# Designing a minibinder against a Bacteroidota acyltransferase

The target is an acyltransferase from Bacteroidota, or possibly one domain of it. The binding site spans strands and loops, mixing hydrophobic patches with polar and charged groups.

Target sequence: MEPYCRLIGEPKIVIGNNFYANSGCHFLGEIKIGDDVMIGPKTIIWGRDHGMKKGIKMNLQDHTNLPVEIGDDVWIGAGVIILKGVNIGNGAVVGAGSLVSKSVPENAIVVGNPAKIVKYREAE

Starting design, a helical minibinder of 73 residues: GEAEAYAKIMEFMNRLENAPRSERMAIYEEMLAYFAKFENDDLEQVVEAFGYVYLDEDEYDEMEALFDRYFGN

In silico complex, binder last:
């Protein structure tokens, strides 16, 4: 992890082996990251919902503690935004500048704002 | 529409990244005012995250109060 990355919500961030995050990344809330993950500069990962009001503890389907989970062998580009509750599958690639509001399947390559699957790595 | 709102996120990101520290709270309030018109949880999450990302920790109380003013009701 580059020395200029910021960790917000530090008690909830777990990172595996061989992790590299470039400068300017921000990790907010609850985040779990596997092995062999690379993240480009200025990427924001948001693992928690802060906007819920008090008294909404309906326990119901609030799901306010929705972590971001990133698997193994994942490559995340520069300037990516990953929203809460998103799971990034093993081997996935997230193109630079993408806004990821939905989970990414294993080996999928997603690009865009909002991100969409454009192909799969080694789909054969 | 919604596509325009997503593009606006990147516009505000560039503005905040390039602004002097003293101007960032004002830009953030512009962002709050713009995005408060949408009923979209994903956009609200981004706006909330940008407050923590681009403002300093000693501004977080003010930032959170400002966010609640626009998104609290």
């Amino acid at each position: 992890m580059e020395p200029y990355c910021r960790l917000i919500g530090e008690p909830k961030i777990v990172i595996g082996n061989n992790f590299y995050a470039n400068s300017g990344c921000h990790f907010l809330g609850e985040i779990k990251i596997g092995d062999d993950v690379m993240i480009g500069p200025k990427t924001i990962i948001w693992g928690r919902d802060h906007g819920m009001k008090k008294g909404i503890k309906m326990n119901l389907q609030d799901h306010t503690n929705l972590p971001v989970e990133i698997g193994d062998d994942v490559w995340i580009g520069a300037g990516v935004i990953i929203l809460k509750g998103v799971n990034i599958g093993n081997g996935a690639v997230v193109g630079a500048g993408s806004l990821v509001s939905k989970s990414v399947p294993e080996n999928a390559i997603v690009v865009g704002n909002p991100a969409k699957i454009v192909k799969y790595r080694e789909a054969e | 529409g919604e596509a325009e709102a997503y593009a606006k996120i990147m516009e505000f990101m560039n503005r905040l990244e390039n602004a002097p520290r003293s101007e960032r709270m004002a830009i953030y309030e512009e962002m709050l005012a713009y995005f408060a018109k949408f009923e979209n949880d994903d956009l609200e999450q981004v706006v909330e995250a940008f407050g923590y990302v681009y403002l300093d920790e000693d501004e977080y109380d003010e930032m959170e109060a400002l966010f609640d003013r626009y998104f609290g009701n």

Every structure and outcome here comes from computation, and nothing has been measured. Each candidate mutates the binder and is compared with the best design so far.

## Candidate 1: Met10→Gln, Tyr54→Asn, Glu64→Pro

These mutations weaken the modelled interaction, and the starting design stays. Beforehand, Met10 grazes the target's Ile81, Gly97 and Asn113, Tyr54 grazes its Ile44, and Glu64 has no steady contact. Proline may disrupt helix 4, but the candidate's pose is too uncertain to establish a cause.

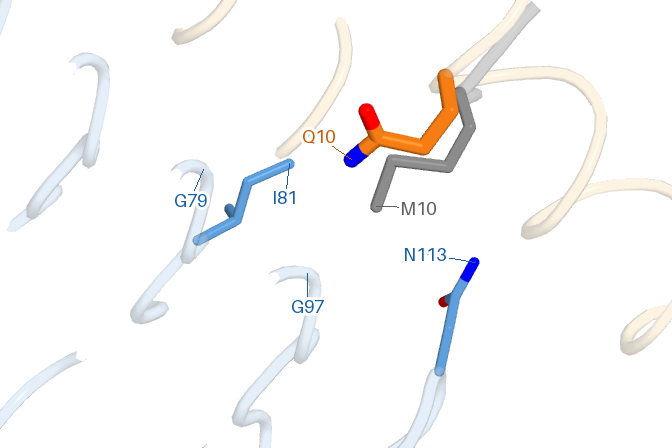
Met10→Gln, overlaid on the earlier pose near target Gly79, Ile81, Gly97 and Asn113, with the old side chain gray, the new one orange and target residues blue. Each close-up shows one of several predicted models, with close polar atoms joined by dashes; the text counts only contacts that most of the models share.

## Candidate 2: Val46→Ala, Tyr60→Arg, Glu64→Asp

The modelled interaction is about unchanged, so none is kept. Val46, in helix 3, rests against the target's Ile81 and Leu83, whereas alanine only brushes Leu83. Arg60 replaces a hydrogen bond to the target's Arg6 with a nearby like charge, and position 64 remains unengaged. The pose shifts, and new contacts, including a hydrogen bond from Asp42 to the target's Ser101, may compensate.

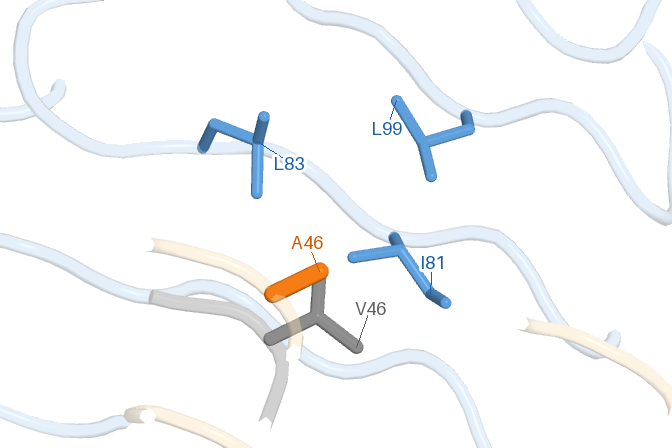
Val46→Ala with target Ile81, Leu83 and Leu99.

## Candidate 3: Glu44→Ala, Glu64→Gln, Gly72→Tyr

This set leaves the modelled interaction much as it was and is dropped. None of these positions touches the target steadily, before or after. Tyr60 loses its hydrogen bond to the target's Arg6, at no evident cost.

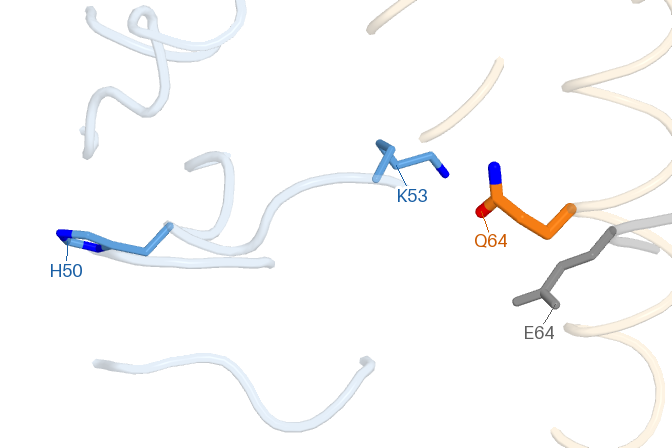
Glu64→Gln with target His50 and Lys53.

## Candidate 4: Val53→Ala

With alanine here, the modelled interaction gets stronger, and the mutation is kept. Valine, in helix 3, packs against the target's His26 and Ile44 and makes a backbone hydrogen bond to its Arg6. Alanine retains that bond and the His26 packing, and adds a backbone hydrogen bond to His26. The smaller side chain probably lets the helix sit closer.

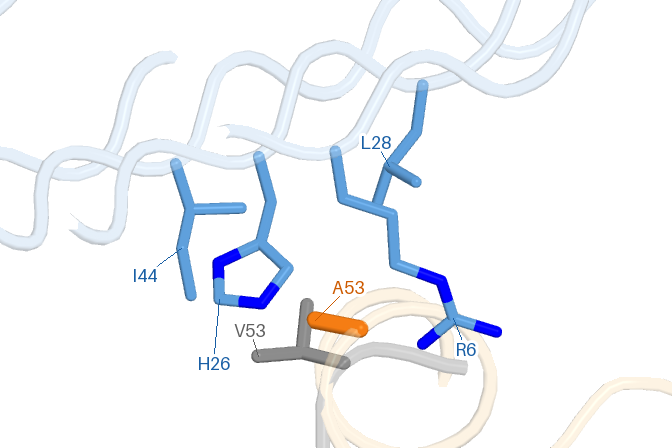
Val53→Ala with target Arg6, His26, Leu28 and Ile44.

## Candidate 5: Met10→Gln, Met13→Lys, Gln45→Asp

Together these strengthen the modelled interaction, and all are carried forward. In helix 1, Gln10 sits more lightly than methionine on the target's Gly97. Lys13 preserves methionine's packing on the target's Ile81, reaches Ile44 and hydrogen-bonds to the backbone of Lys42. Lysine suits such a spot because it has a hydrocarbon stem and a polar tip.

In helix 3, Asp45 trades glutamine's hydrogen bond to the target's Lys84 backbone for a salt bridge with that lysine. Either new polar contact could explain the gain.

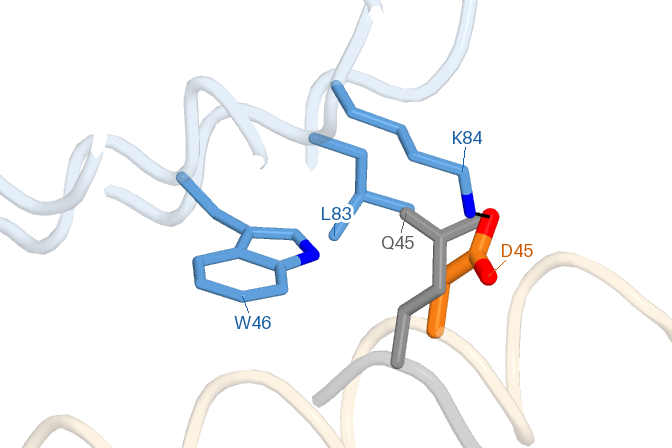
Gln45→Asp with target Trp46, Leu83 and Lys84.

## Candidate 6: Ala53→Gly

The modelled interaction weakens with glycine, so alanine stays. The backbone hydrogen bonds to the target's Arg6 and His26 survive, but packing on His26 and Ile44 disappears. A methyl group seems to fill this space usefully, and glycine may also loosen the helix.

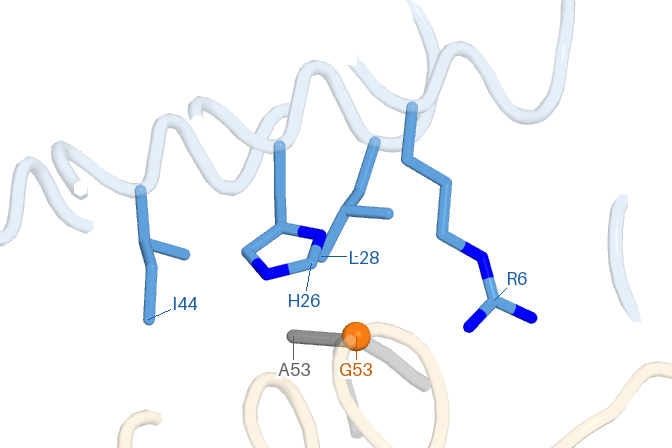
Ala53→Gly with target Arg6, His26, Leu28 and Ile44.

## Candidate 7: Tyr52→Val, Tyr54→Ile

This pair makes the modelled interaction much weaker and is discarded. Val52 still touches the target's Trp46 and reaches Leu28, but loses tyrosine's contacts with Arg6 and Met52. Ile54 merely grazes the target's Arg6, whereas Tyr54 lies against His26 and Ile44. Losing that ring is a plausible cause, though adding two β-branched residues may also strain helix 3.

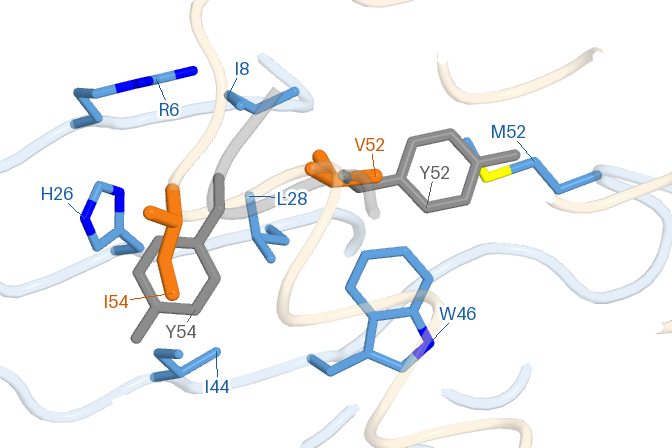
Tyr52→Val and Tyr54→Ile with target residues including His26, Ile44, Trp46 and Met52.

## Candidate 8: Val47→Ala, Glu48→Ser

The modelled interaction grows stronger, making this the best design so far. Position 47 has no steady target contact in either form. Ser48 still packs on the target's Trp46 but gives up glutamate's salt bridge to Lys53. Elsewhere, Gln10 gains a hydrogen bond to the target's Gly79 backbone. The local contacts do not explain the improvement.

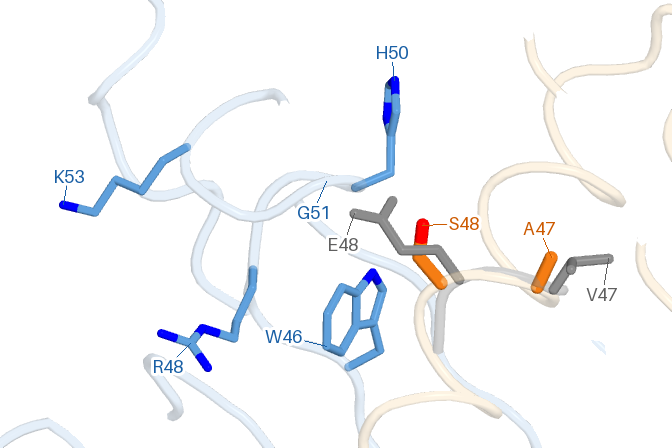
Val47→Ala and Glu48→Ser with target residues including Trp46, His50 and Lys53.

## Candidate 9: Tyr6→Phe, Asp45→Ala

A much weaker modelled interaction follows, and neither mutation is kept. Phe6 reproduces tyrosine's contacts with the target's Leu99, Asn113 and Pro114. Ala45 still touches the target's Leu83 but loses the salt bridge to Lys84 and a hydrogen bond to His50. This points toward the missing carboxylate, although the pair is not separated.

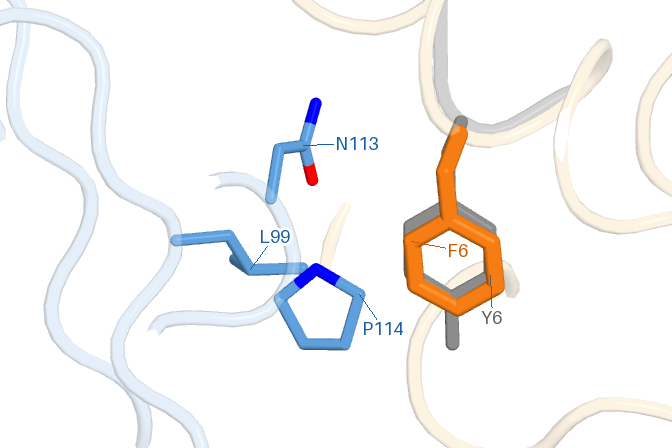
Tyr6→Phe with target Leu99, Asn113 and Pro114.

## Candidate 10: Gln10→Leu, Glu17→Asn, Asp42→Glu

Here the modelled interaction weakens sharply, and the set is dropped. Leucine cannot make glutamine's hydrogen bond to the target's Gly79 backbone. Asn17, like glutamate, only skims the target's Lys42, but lacks the complementary charge. The longer Glu42, in helix 3, keeps the hydrogen bond to the target's Ser101 while leaving Leu99. Any of these changes could contribute.

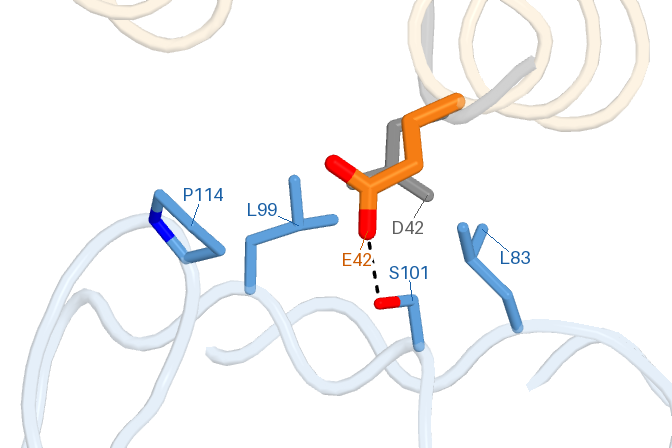
Asp42→Glu with target Leu83, Leu99, Ser101 and Pro114.

## Candidate 11: Tyr6→Asp, Ile9→Pro

These mutations leave the modelled interaction far weaker and are not retained. Asp6 keeps the backbone hydrogen bond to the target's Asn113 but loses the ring's packing on Leu99, Asn113 and Pro114. Pro9 packs on the target's Leu99, which isoleucine only brushes, yet proline probably distorts helix 1.

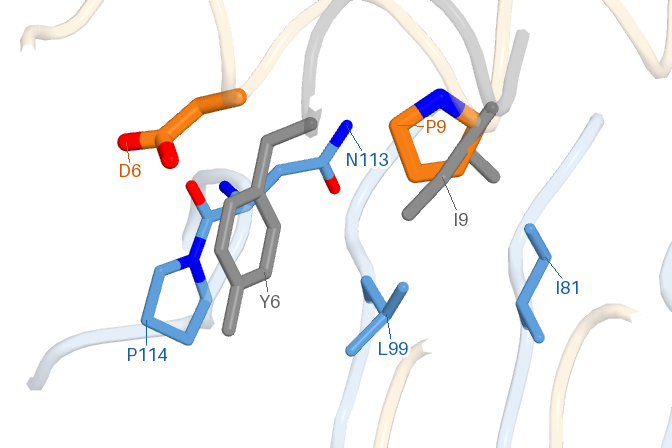
Tyr6→Asp and Ile9→Pro with target Ile81, Leu99, Asn113 and Pro114.

## Candidate 12: Gln10→Arg, Ala53→Val

The modelled interaction gets weaker, so the best design so far stands. Arg10 hydrogen-bonds to the target's backbone at Gly97 instead of Gly79. Val53 touches more of the target, including Ile8 and Ile44, but loses the backbone hydrogen bond to His26. As candidate 4 suggests, extra bulk here may hold the helix away.

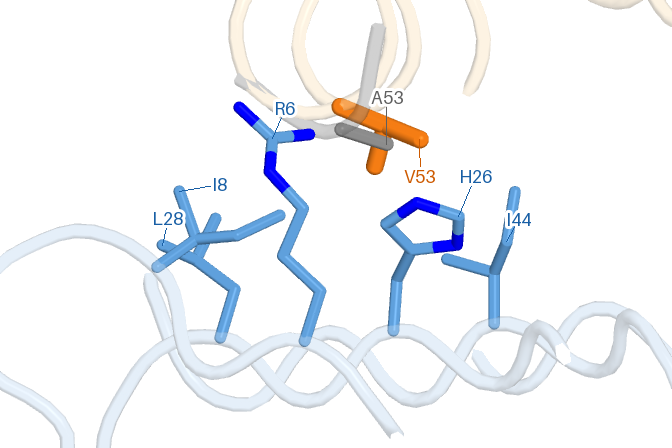
Ala53→Val with target Arg6, Ile8, His26, Leu28 and Ile44.

## Candidate 13: Asp42→Tyr

On its own, this mutation greatly weakens the modelled interaction and is dropped. Tyrosine packs against the target's Leu83 and Ser101 but loses aspartate's hydrogen bond to Ser101 and its contact with Leu99. A compact hydrogen-bond acceptor apparently suits this loop better than a large ring.

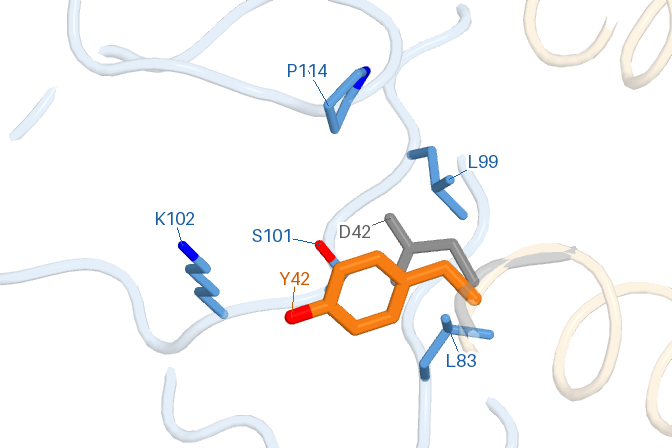
Asp42→Tyr with target residues including Leu83, Leu99 and Ser101.

## Candidate 14: Glu17→Ala

Alanine gives a weaker modelled interaction, so Glu17 stays in helix 1. Glutamate makes only glancing contact with the target's Lys42, and alanine has no steady contact. Opposite charges attract without close packing, which may explain the cost.

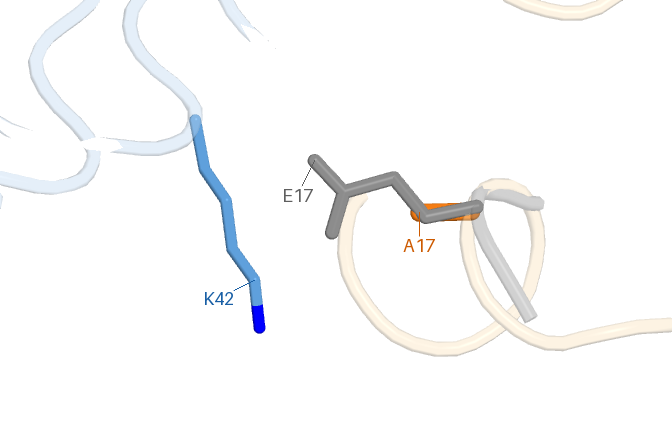
Glu17→Ala with target Lys42.

## Candidate 15: Tyr52→Ala

The modelled interaction holds roughly steady, and tyrosine is retained. Alanine still touches the target's Trp46 but loses contact with Arg6, Leu28 and Met52, while Val46 regains packing on the target's Leu99. The ring seems dispensable, which turns suspicion in candidate 7 toward Tyr54→Ile or valine's branched shape.

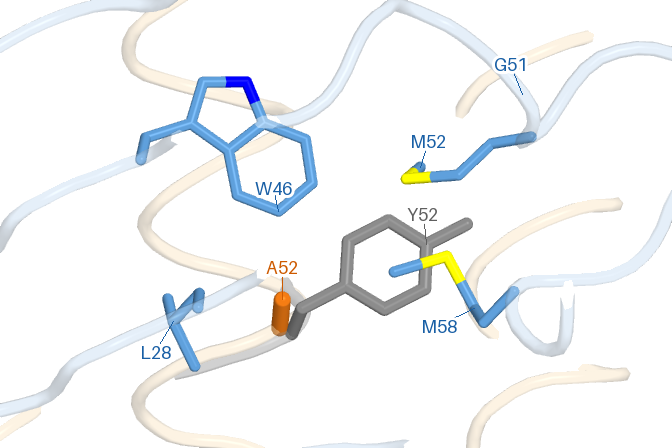
Tyr52→Ala with target residues including Leu28, Trp46 and Met52.

## Candidate 16: Lys13→Arg, Glu17→Arg, Tyr54→Trp

This combination makes the modelled interaction far weaker and is discarded. Arg13 leaves the target's Lys42, Ile44 and Ile81 to hydrogen-bond with the Gly79 backbone, and Gln10 loses its own bond there. Arg17 brings a like charge beside the target's Lys42. Trp54 preserves packing on the target's His26 and Ile44, so the arginines are the likelier cause.

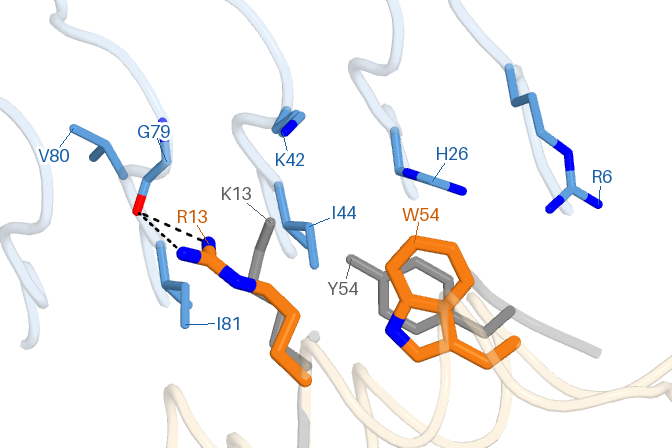
Lys13→Arg and Tyr54→Trp with target residues including His26, Lys42, Ile44, Gly79 and Ile81.

## Candidate 17: Ser48→Glu, Ala53→Val, Asp56→Ser

The result is a weaker modelled interaction, and none is kept. Glu48, like serine, rests on the target's Trp46, and loop position 56 has no steady contact either way. Val53 adds packing but loses the backbone hydrogen bonds to the target's Arg6 and His26, while Tyr54 slips off His26. Crowding at position 53 is again plausible.

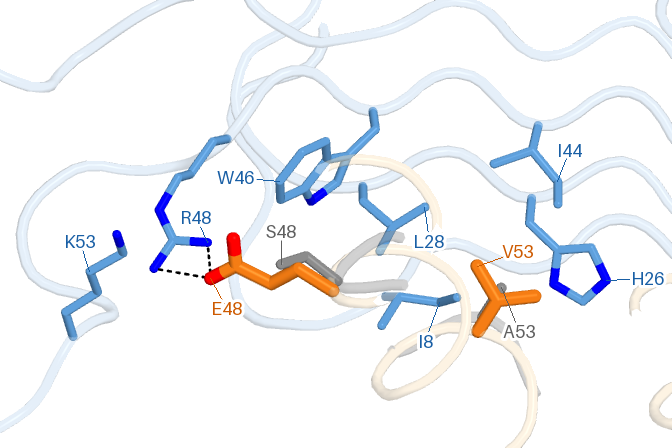
Ala53→Val and Ser48→Glu with target residues including His26, Leu28, Ile44 and Trp46.

## The best design and what the target asks for

Candidate 8 is the best overall, combining Met10→Gln, Met13→Lys, Gln45→Asp, Val47→Ala, Glu48→Ser and Val53→Ala. Its modelled interaction is far stronger than the starting design's, and its interface is predicted with confidence.

Final sequence: GEAEAYAKIQEFKNRLENAPRSERMAIYEEMLAYFAKFENDDLEDVASAFGYAYLDEDEYDEMEALFDRYFGN

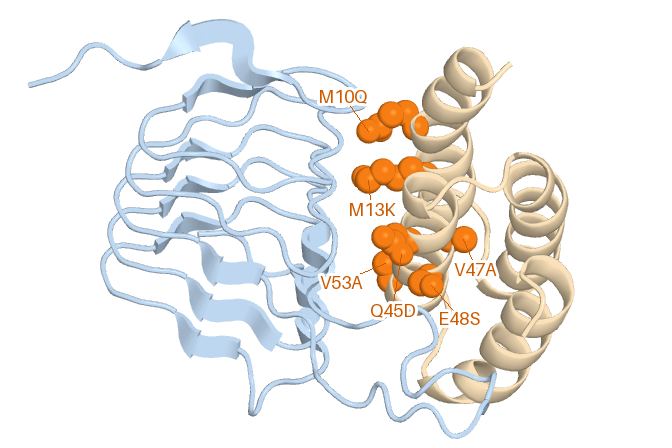
The final complex, with the target pale blue, the binder pale orange and side chains that differ from the start as orange spheres.

The clearest preferences in the predictions come from single mutations. They favor alanine at binder position 53 against the target's His26, aspartate at 42 beside its Ser101, and glutamate at 17 near its Lys42. Position 52 tolerates losing its ring.

Combined mutations give more tentative support to aromatic rings at binder position 6, over the target's Leu99 and Pro114, and at 54, over its His26 and Ile44. They also favor Gln10 and Lys13 reaching the target's backbone, Asp45 pairing with its Lys84, and small residues at 47 and 48. The binder's Ala49 and Phe50, never varied, cover the target's Trp46, Ile44 and Ile81.

The predictions disfavor glycine or valine at binder position 53 and a bulky ring at 42. With less certainty, they also argue against prolines within helices and arginine at positions 10, 13 and 17.